The target was a BON domain-containing protein from a Chloroflexota bacterium, possibly one domain of a longer chain.

Target sequence: MTVYRIRLKEHLDQHWSSWLGGLMVIHEANGETVLTGEVVDQAALHGLLTKVRDLQLTLISVSPLEARPLSKEEAKEEPNRGHQPV

Starting nanobody (VHH), numbered sequentially along the chain: QVQLVESGGGSVQAGGSLRLSCAASGVTSSILLMGWFRQAPGKQREFVAAIVIINGRTYYADSVKGRFTITRDNAKNTMYLQMDSLKPEDTAVYYCNAMARRGEYYRESYWGQGTQVTVSS

The predicted pose of the binder on its target:
Amino acid sequence: MTVYRIRLKEHLDQHWSSWLGGLMVIHEANGETVLTGEVVDQAALHGLLTKVRDLQLTLISVSPLEARPLSKEEAKEEPNRGHQPV
Amino acid sequence: QVQLVESGGGSVQAGGSLRLSCAASGVTSSILLMGWFRQAPGKQREFVAAIVIINGRTYYADSVKGRFTITRDNAKNTMYLQMDSLKPEDTAVYYCNAMARRGEYYRESYWGQGTQVTVSS
């Protein structure tokens, strides 16, 4: 289960929130809509994105929010240690 | 803009059937999705069913799946909700909704006035 932030170009009526998986609808000053909340798995995420497509909404981004801190064992190889000062 | 007029509400005994209608007028070519919501006394308005205009895909709340059927008659710009096997918990005011395009960047909802459905045991 992961908290997602889904950004849409269009202004969307918040009454449809329950149909969109119960995610919170946030209207930003720039006219965009952000859907945020818990998504149980990848299948639920894809089902939500299908509804976004059915409404012909413009998907700007889909971003997971960190649900837990990364452990040392999950860290990937460190970035290149080359020095390129500006 | 879009105007919606519901009809077909009424009283029925448990196990009975009703058919709701929602006629759309105005700029109906802008409609992307039509649906039904309901509100029981003391509860929040909840989603019931929707139909996507361009591809006909339907969606239902789990509480009505298998009992309710949403359809649309393109020639009359009318959406229907066939409600079978009605239960007392289906008692509510039923609202038609249309989500329509307004320009490039807006999706606006239009609501009907609501029609009462009462299911007695």
């Amino acid at each position: 289960m992961t908290v997602y932030r889904i950004r849409l170009k269009e202004h969307l009526d918040q009454h449809w929130s329950s149909w969109l998986g119960g995610l919170m609808v946030i209207h930003e000053a720039n006219g965009e809509t952000v859907l945020t909340g818990e998504v149980v798995d990848q299948a639920a995420l894809h089902g939500l994105l299908t509804k976004v497509r059915d409404l012909q909404l413009t998907l700007i981004s889909v971003s997971p929010l960190e649900a837990r801190p990364l452990s040392k064992e999950e860290a990937k190889e460190e970035p290149n240690r080359g020095h390129q000062p500006v | 803009q879009v105007q919606l007029v519901e009809s077909g509400g009424g009283s029925v005994q448990a196990g009975g059937s009703l058919r709701l209608s929602c006629a759309a007028s105005g700029v109906t070519s802008s409609i992307l999705l039509m649906g039904w919501f309901r509100q029981a006394p003391g509860k929040q308005r909840e989603f019931v069913a929707a139909i996507v205009i361009i591809n006909g895909r339907t969606y239902y709340a789990d509480s009505v799946k298998g009992r309710f059927t949403i359809t649309r008659d393109n020639a009359k710009n009318t959406m229907y909700l066939q409600m079978d096997s009605l239960k007392p918990e289906d008692t509510a005011v039923y609202y038609c909704n249309a989500m329509a395009r307004r320009g490039e960047y807006y999706r606006e909802s239009y609501w009907g006035q609501g029609t009462q459905v009462t299911v007695s045991s």

Every interface described here was a computer model, and each binding effect was predicted from such models, not measured.

### Candidate 1: Val52 to Thr and Met99 to Glu

The pair Val52 to Thr and Met99 to Glu was worth a look, because it was predicted to improve binding to the target. Val52, in CDR2, had packed against the target's Asp54, which Thr52 scarcely touched. Met99, in CDR3, had packed on the target's Leu12, Trp16 and Leu55. Glu99 gave up both leucines but stayed against Trp16 and formed a hydrogen bond with it. Elsewhere, the binder's Trp111 gained a hydrogen bond to Asp13. A polar partner for Trp16 may have outweighed the lost greasy contact, although the two substitutions were not separated. Both were carried forward in the new incumbent.

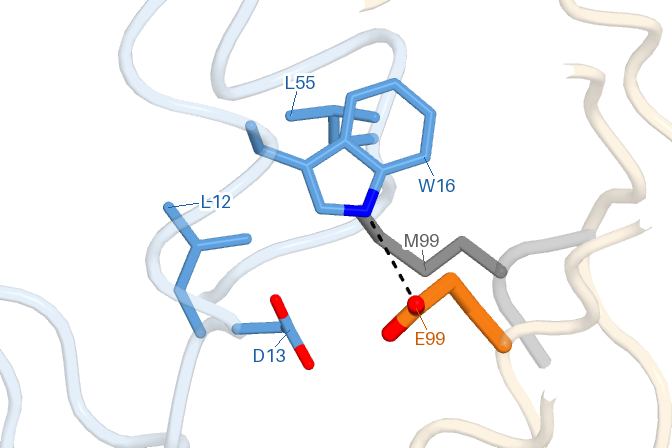
Met99 to Glu, with the old side chain in gray, the new one in orange and the target's Leu12, Asp13, Trp16 and Leu55 in blue. Throughout, dashed lines are the polar contacts of just the one model drawn; the text follows the consensus of the predictions, so the two can differ.

### Candidate 2: Arg102 to Tyr

With Arg102 to Tyr, predicted binding came out stronger than for the incumbent. The residue sits in CDR3, yet neither the arginine nor the tyrosine made a steady contact with the target. The modelled changes were at its neighbors: the binder's Arg101 gained a salt bridge with the target's Glu10 and a hydrogen bond to the backbone of Gln56, while Arg107 lost its own hydrogen bond to that backbone. Any benefit was therefore probably indirect, perhaps through the opposite charges of Arg101 and Glu10. Tyr102 was kept, and this design became the incumbent.

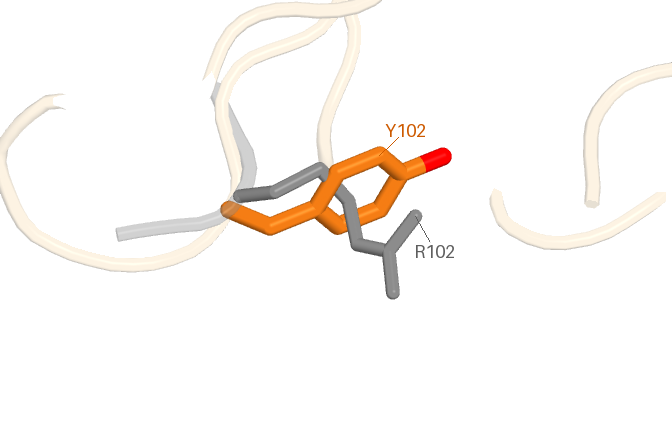
Arg102 to Tyr, with no target residue close enough to be drawn.

### Candidate 3: Thr58 to Ile

Here Thr58 to Ile was examined, and predicted binding to the target was greatly diminished by it. Position 58, in CDR2, had no steady target contact with either side chain. In the model, Arg101 lost both its salt bridge with Glu10 and its hydrogen bond to the backbone of Gln56, and Tyr105 no longer packed on Glu10. Arg107 regained a hydrogen bond to the Gln56 backbone. These shifts accompanied the loss, but nothing at position 58 itself explained it. Thr58 stayed in the incumbent.

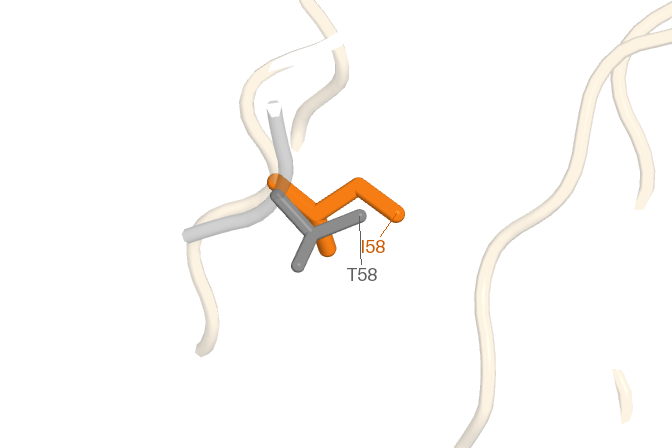
Thr58 to Ile, with no target residue close enough to be drawn.

### Candidate 4: Leu32 to Ser and Glu99 to Asp

In silico, the affinity of the variant with Leu32 to Ser and Glu99 to Asp declined sharply relative to the incumbent. Leu32, in CDR1, had packed on the target's Gln56, whereas Ser32 only brushed Leu55. In CDR3, Asp99 lost the hydrogen bond to Trp16 and nearly all contact with it. The binder's Ala50 gained some packing on Trp16. Both new side chains are smaller, so reduced reach was a likely cause, though the pair could not say which position mattered more. Neither substitution was kept.

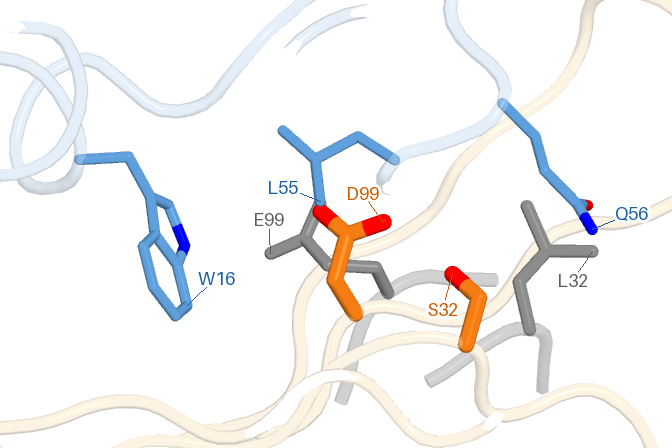
Leu32 to Ser and Glu99 to Asp, with the target's Trp16, Leu55 and Gln56.

### Candidate 5: Glu99 to Gln and Arg101 to Tyr

The pair Glu99 to Gln and Arg101 to Tyr was expected to weaken the complex with the target substantially. Both positions lie in CDR3. Gln99 still packed on Trp16 but lost the hydrogen bond that Glu99 had made. Tyr101 had no steady target contact, where Arg101 had paired with Glu10 and hydrogen-bonded to the backbone of Gln56. The whole pose also shifted, and the binder's Tyr59 moved its packing from Asp54 to Lys51. Losing charge at both positions may have contributed, but their effects were not separated. The incumbent stood.

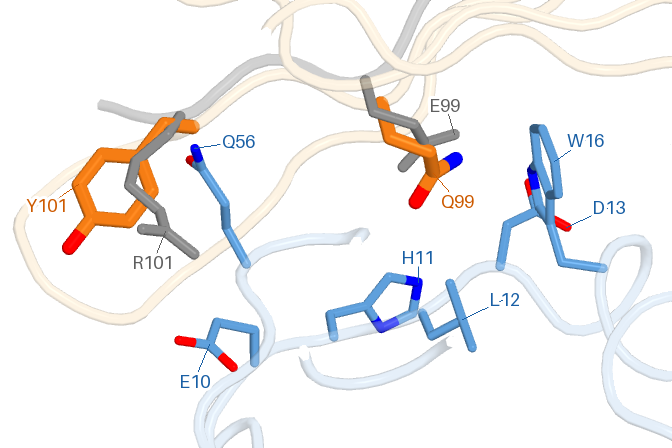
Glu99 to Gln and Arg101 to Tyr, with the target's Glu10, His11, Leu12, Asp13, Trp16 and Gln56.

### Candidate 6: Leu32 to Lys and Arg107 to Asn

The pair Leu32 to Lys and Arg107 to Asn was worth a look, because it was predicted to impair binding to the target severely. Lys32, in CDR1, barely met Gln56, on which Leu32 had packed. In CDR3, Arg107 had packed on the target's Glu10 and Leu57 and hydrogen-bonded to the backbone of Leu55. Asn107 kept only the packing on Glu10. Asparagine is shorter and uncharged, which plausibly cost it the other contacts. The share owed to each substitution was unknown, and both were dropped.

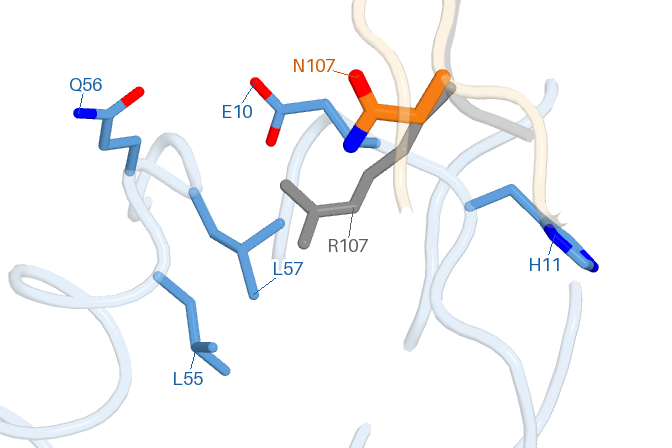
Arg107 to Asn, with the target's Glu10, His11, Leu55, Gln56 and Leu57.

### Candidate 7: Thr52 to Val and Glu99 to Met

With Thr52 to Val and Glu99 to Met, which restored the starting residues at both positions, predicted binding came out far weaker than for the incumbent. Val52 packed on the target's Asp54 again, and Met99 recovered Leu12 and Leu55 while keeping Trp16, but the hydrogen bond from position 99 to Trp16 was gone. The pose shifted, and the binder's framework residues Phe37 and Arg45 lost their packing on His15. Added nonpolar contact apparently did not make up for the lost polar one. Thr52 and Glu99 remained, again without a verdict on either alone.

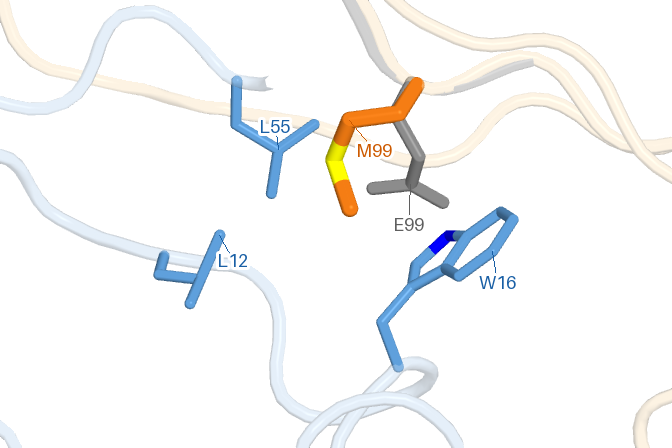
Glu99 to Met, with the old binder laid onto the new pose and the target's Leu12, Trp16 and Leu55.

### Candidate 8: Arg57 to Ser and Tyr59 to Phe

Here Arg57 to Ser and Tyr59 to Phe were examined together, and predicted binding to the target was enhanced by them. Both positions are in CDR2. Arg57 had only grazed the target's Asp54, and Ser57 made no steady contact. Phe59 kept the packing on Trp19 and Asp54 that Tyr59 had provided, so the aromatic ring was probably the useful part of that side chain. The contacts did not show where the gain came from, nor which substitution brought it. Both were carried forward in the new incumbent.

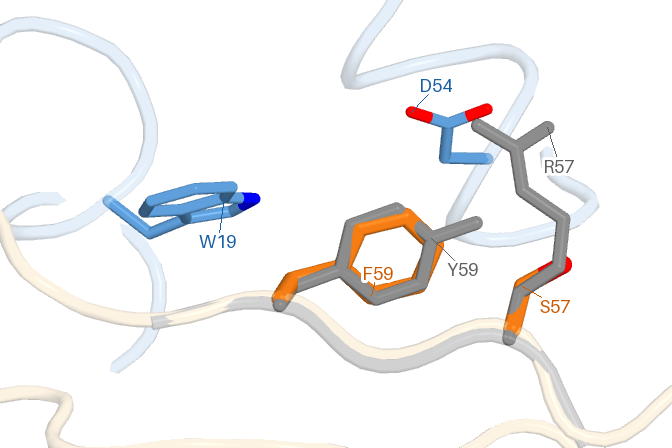
Arg57 to Ser and Tyr59 to Phe, with the target's Trp19 and Asp54.

### Candidate 9: Ala50 to Leu and Phe59 to Gly

In silico, the affinity of the variant with Ala50 to Leu and Phe59 to Gly declined steeply relative to the incumbent. Leu50, in CDR2, packed on the target's Trp16 and Trp19, where Ala50 had barely reached Trp16. Gly59 hardly touched Trp19 and lost Asp54. Further away, the binder's Ser109 and Trp111 lost their contacts with Asp13. Glycine has no side chain to replace the aromatic ring, a likely part of the loss, although the bulkier Leu50 could also have contributed. Ala50 and Phe59 were retained.

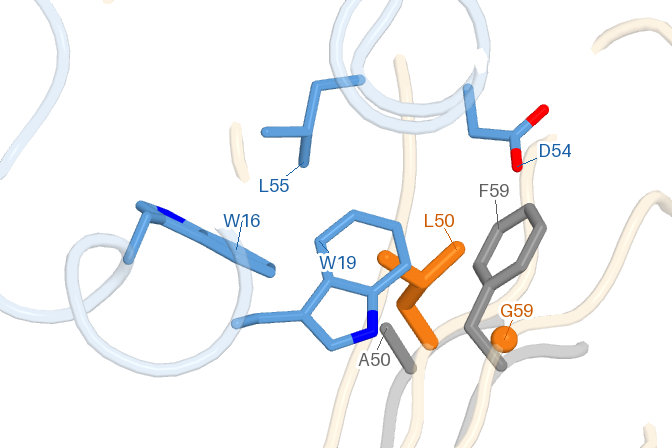
Ala50 to Leu and Phe59 to Gly, with the target's Trp16, Trp19, Asp54 and Leu55.

### Candidate 10: Arg101 to Ser

The substitution Arg101 to Ser was expected to leave the complex with the target about unchanged. In the incumbent, this CDR3 arginine made a hydrogen bond to the backbone of Gln56, and its earlier salt bridge with Glu10 was no longer present. Ser101 had no steady target contact at all. That one hydrogen bond therefore seemed to carry little weight in the prediction. With no clear gain, Arg101 stayed in the incumbent.

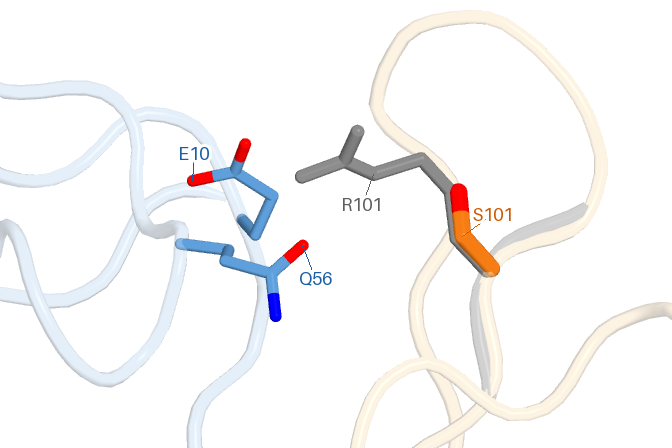
Arg101 to Ser, with the target's Glu10 and Gln56.

### Candidate 11: Glu99 to Asp and Arg101 to Ser

The pair Glu99 to Asp and Arg101 to Ser was worth a look, because it was predicted to impair binding to the target. Asp99 barely touched Leu12 and Trp16 and lost the hydrogen bond to Trp16, while Ser101 again made no steady contact. The binder's Arg107 gained a hydrogen bond to the backbone of Gln56, and Leu32 lost its packing on that residue. Since Arg101 to Ser alone had been about neutral, the decline pointed to Asp99, which carries the same charge as glutamate on a shorter side chain. The incumbent was unchanged.

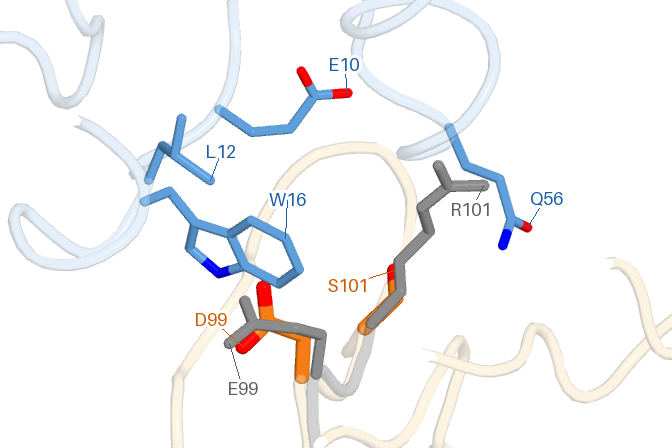
Glu99 to Asp and Arg101 to Ser, with the target's Glu10, Leu12, Trp16 and Gln56.

### Candidate 12: Asn97 to Ala

With Asn97 to Ala, predicted binding came out far weaker than for the incumbent. Asn97, in CDR3, only skimmed the target's Trp16, and Ala97 did the same. The pose nevertheless shifted: the backbone hydrogen bonds from Leu32 to Gln56 and from Phe47 to Ser18 disappeared, as did the one from Arg101 to the backbone of Gln56. Phe59 gained packing on Lys51. Because this was a single substitution, the predicted loss belonged to it, but the direct contacts at position 97 did not explain why. Asn97 was kept.

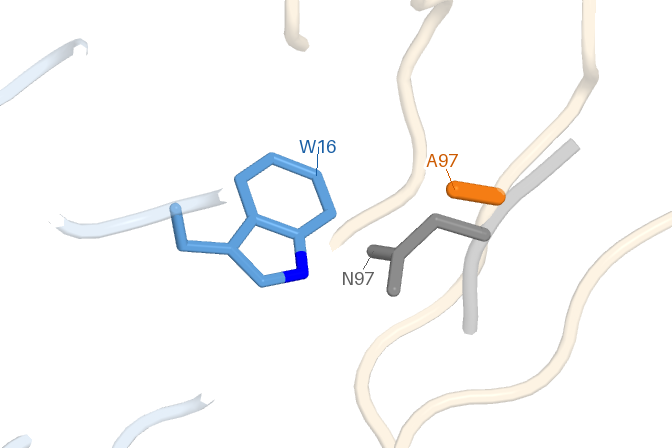
Asn97 to Ala, with the target's Trp16.

### Candidate 13: Phe59 to Tyr and Glu99 to Met

Here Phe59 to Tyr and Glu99 to Met were examined together, and predicted binding to the target was strongly diminished by them. In CDR2, Tyr59 packed on the target's Trp19 and Lys51 but no longer on Asp54. In CDR3, Met99 packed on Leu12, Trp16 and Leu55 without the hydrogen bond to Trp16. The binder's Leu33 and Ala50 gained packing on the tryptophans, while Leu32 and Phe47 lost their backbone hydrogen bonds. Once more, extra nonpolar contact seemed not to compensate for lost polar contact. The incumbent kept Phe59 and Glu99.

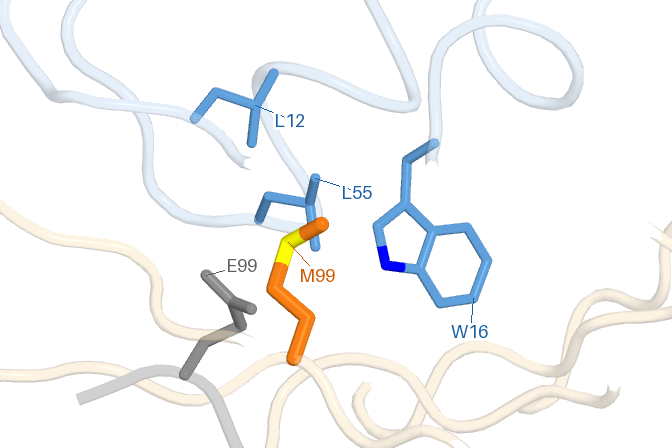
Glu99 to Met, with the target's Leu12, Trp16 and Leu55.

### Candidate 14: Glu99 to Met and Glu108 to Lys

In silico, the affinity of the variant with Glu99 to Met and Glu108 to Lys declined heavily relative to the incumbent. Position 108, in CDR3, had no steady target contact as glutamate or as lysine. Met99 made the same nonpolar contacts as before and again lacked the hydrogen bond to Trp16. The pose shifted, and Arg45 lost its packing on His15. Methionine had now accompanied a large predicted loss beside three different partners, which made it the likelier cause, though it was never tried alone. Both glutamates stayed.

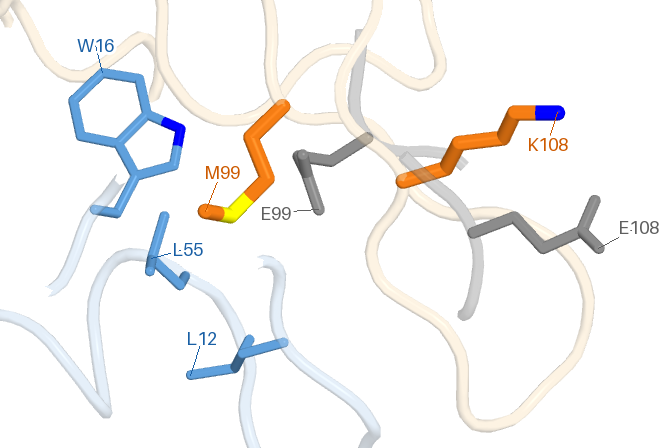
Glu99 to Met and Glu108 to Lys, with the target's Leu12, Trp16 and Leu55.

### Candidate 15: Ser109 to Ala

The substitution Ser109 to Ala was expected to leave the complex with the target about as it was. Ser109, near the end of CDR3, packed on the target's Asp13, and Ala109 did so too. Arg101 lost its hydrogen bond to the backbone of Gln56, a change that had also come with a neutral result when Arg101 itself was replaced. The serine hydroxyl was probably not needed here. Ser109 nonetheless remained in the incumbent.

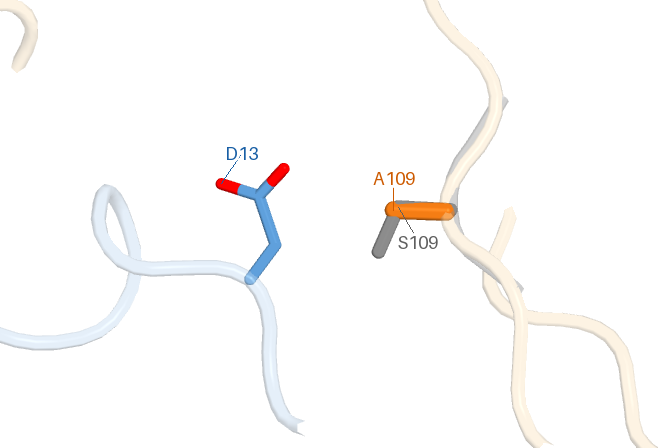
Ser109 to Ala, with the target's Asp13.

### Candidate 16: Phe59 to Met and Arg107 to Ala

The pair Phe59 to Met and Arg107 to Ala was worth a look, because it was predicted to impair binding to the target severely. In the incumbent, Phe59 packed on Trp19 and Asp54, while Arg107 packed on Glu10 and Leu57 and hydrogen-bonded to the backbone of Leu55. The model gave no reliable placement for the variant, so its new contacts could not be read. Alanine lacks arginine's length and charge, which may have mattered, but the part played by Met59 was unknown. Neither was adopted.

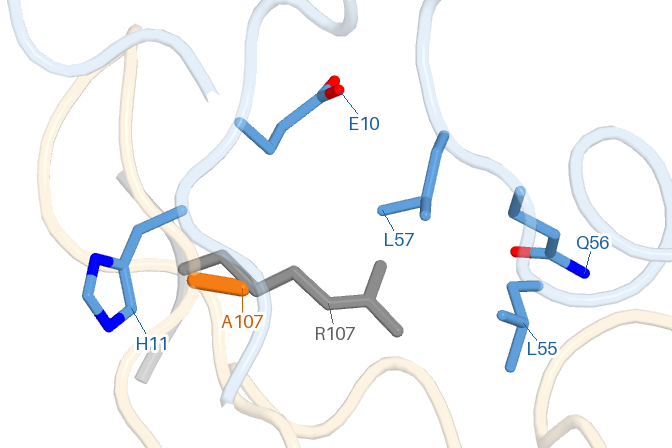
Arg107 to Ala, with the target's Glu10, His11, Leu55, Gln56 and Leu57.

### Candidate 17: Leu33 to Glu and Tyr105 to Val

With Leu33 to Glu and Tyr105 to Val, predicted binding came out far weaker than for the incumbent. Leu33, in CDR1, had packed on the target's Trp16 and Leu55, and Tyr105, in CDR3, on Lys9. Here too the modelled pose was too uncertain to show what replaced those contacts. A charged side chain probably suited the nonpolar surroundings of Leu33 poorly, and valine lacks tyrosine's aromatic ring. The two effects could not be told apart, and the incumbent stood.

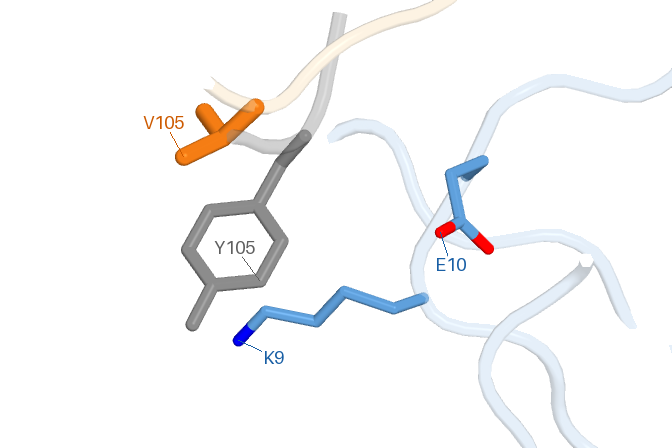
Tyr105 to Val, with the variant laid onto the earlier design's pose and the target's Lys9 and Glu10.

### Candidate 18: Ala50 to Met and Glu99 to Phe

Here Ala50 to Met and Glu99 to Phe were examined together, and predicted binding to the target was greatly diminished by them. Met50, in CDR2, packed on Trp16, Trp19, Asp54 and Leu55. Phe99, in CDR3, packed on Leu12 and Leu57 but lost both its packing on Trp16 and the hydrogen bond to it. The hydrogen bonds from Arg101 and Arg107 to the target's backbone vanished as well. Added bulk and nonpolar contact apparently did not repay the polar losses. The incumbent was not replaced.

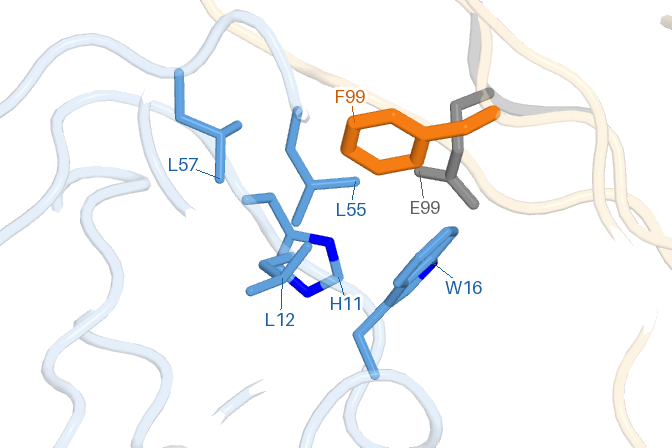
Glu99 to Phe, with the target's His11, Leu12, Trp16, Leu55 and Leu57.

### The resulting design

The best design overall was the one that had gained Ser57 and Phe59, on top of Thr52, Glu99 and Tyr102. Its binding was predicted to be far stronger than that of the starting nanobody, with a confidently modelled interface.

Final sequence: QVQLVESGGGSVQAGGSLRLSCAASGVTSSILLMGWFRQAPGKQREFVAAITIINGSTFYADSVKGRFTITRDNAKNTMYLQMDSLKPEDTAVYYCNAEARYGEYYRESYWGQGTQVTVSS

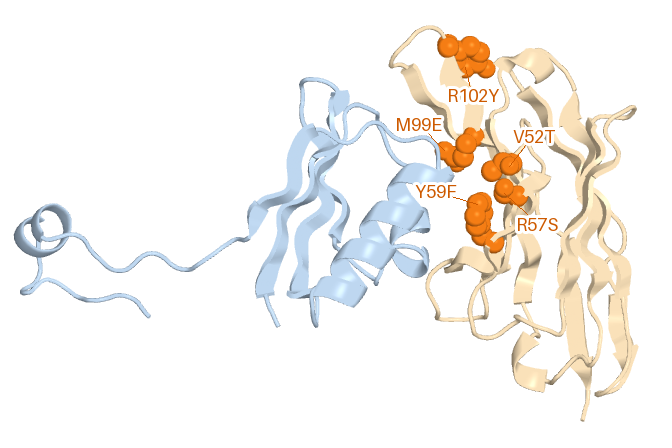
The whole final complex, with the target in pale blue, the binder in pale orange and the side chains that differ from the start as orange spheres.

### What this target wants from a binder

The predictions favored a binder that covers the target's Trp16 and Trp19 while also meeting the polar groups around them. Position 99 was the clearest case. Glutamate, long enough to pack on Trp16 and hydrogen-bond to it, was preferred. Aspartate, glutamine, methionine and phenylalanine all appeared in losing designs, with the evidence most direct for aspartate. Position 107 appeared to need a long, charged arginine, and position 59 an aromatic side chain, preferably phenylalanine, although the alternatives at both were tested only in pairs.

Leucine at positions 32 and 33 and tyrosine at 105 are best kept, with the same reservation. Asn97 and Thr58 are also best left alone: each single replacement brought a large predicted loss that direct contacts did not explain. Tyr102 helped without touching the target, and Thr52 and Ser57 arrived in favorable pairs, so their own contributions remain open. Positions 101 and 109 tolerated serine and alanine, respectively, and offer some freedom.

What the predictions advised against was trading the polar contact at Trp16 for more nonpolar packing, shortening the side chains at 99 or 107, and, more tentatively, enlarging Ala50.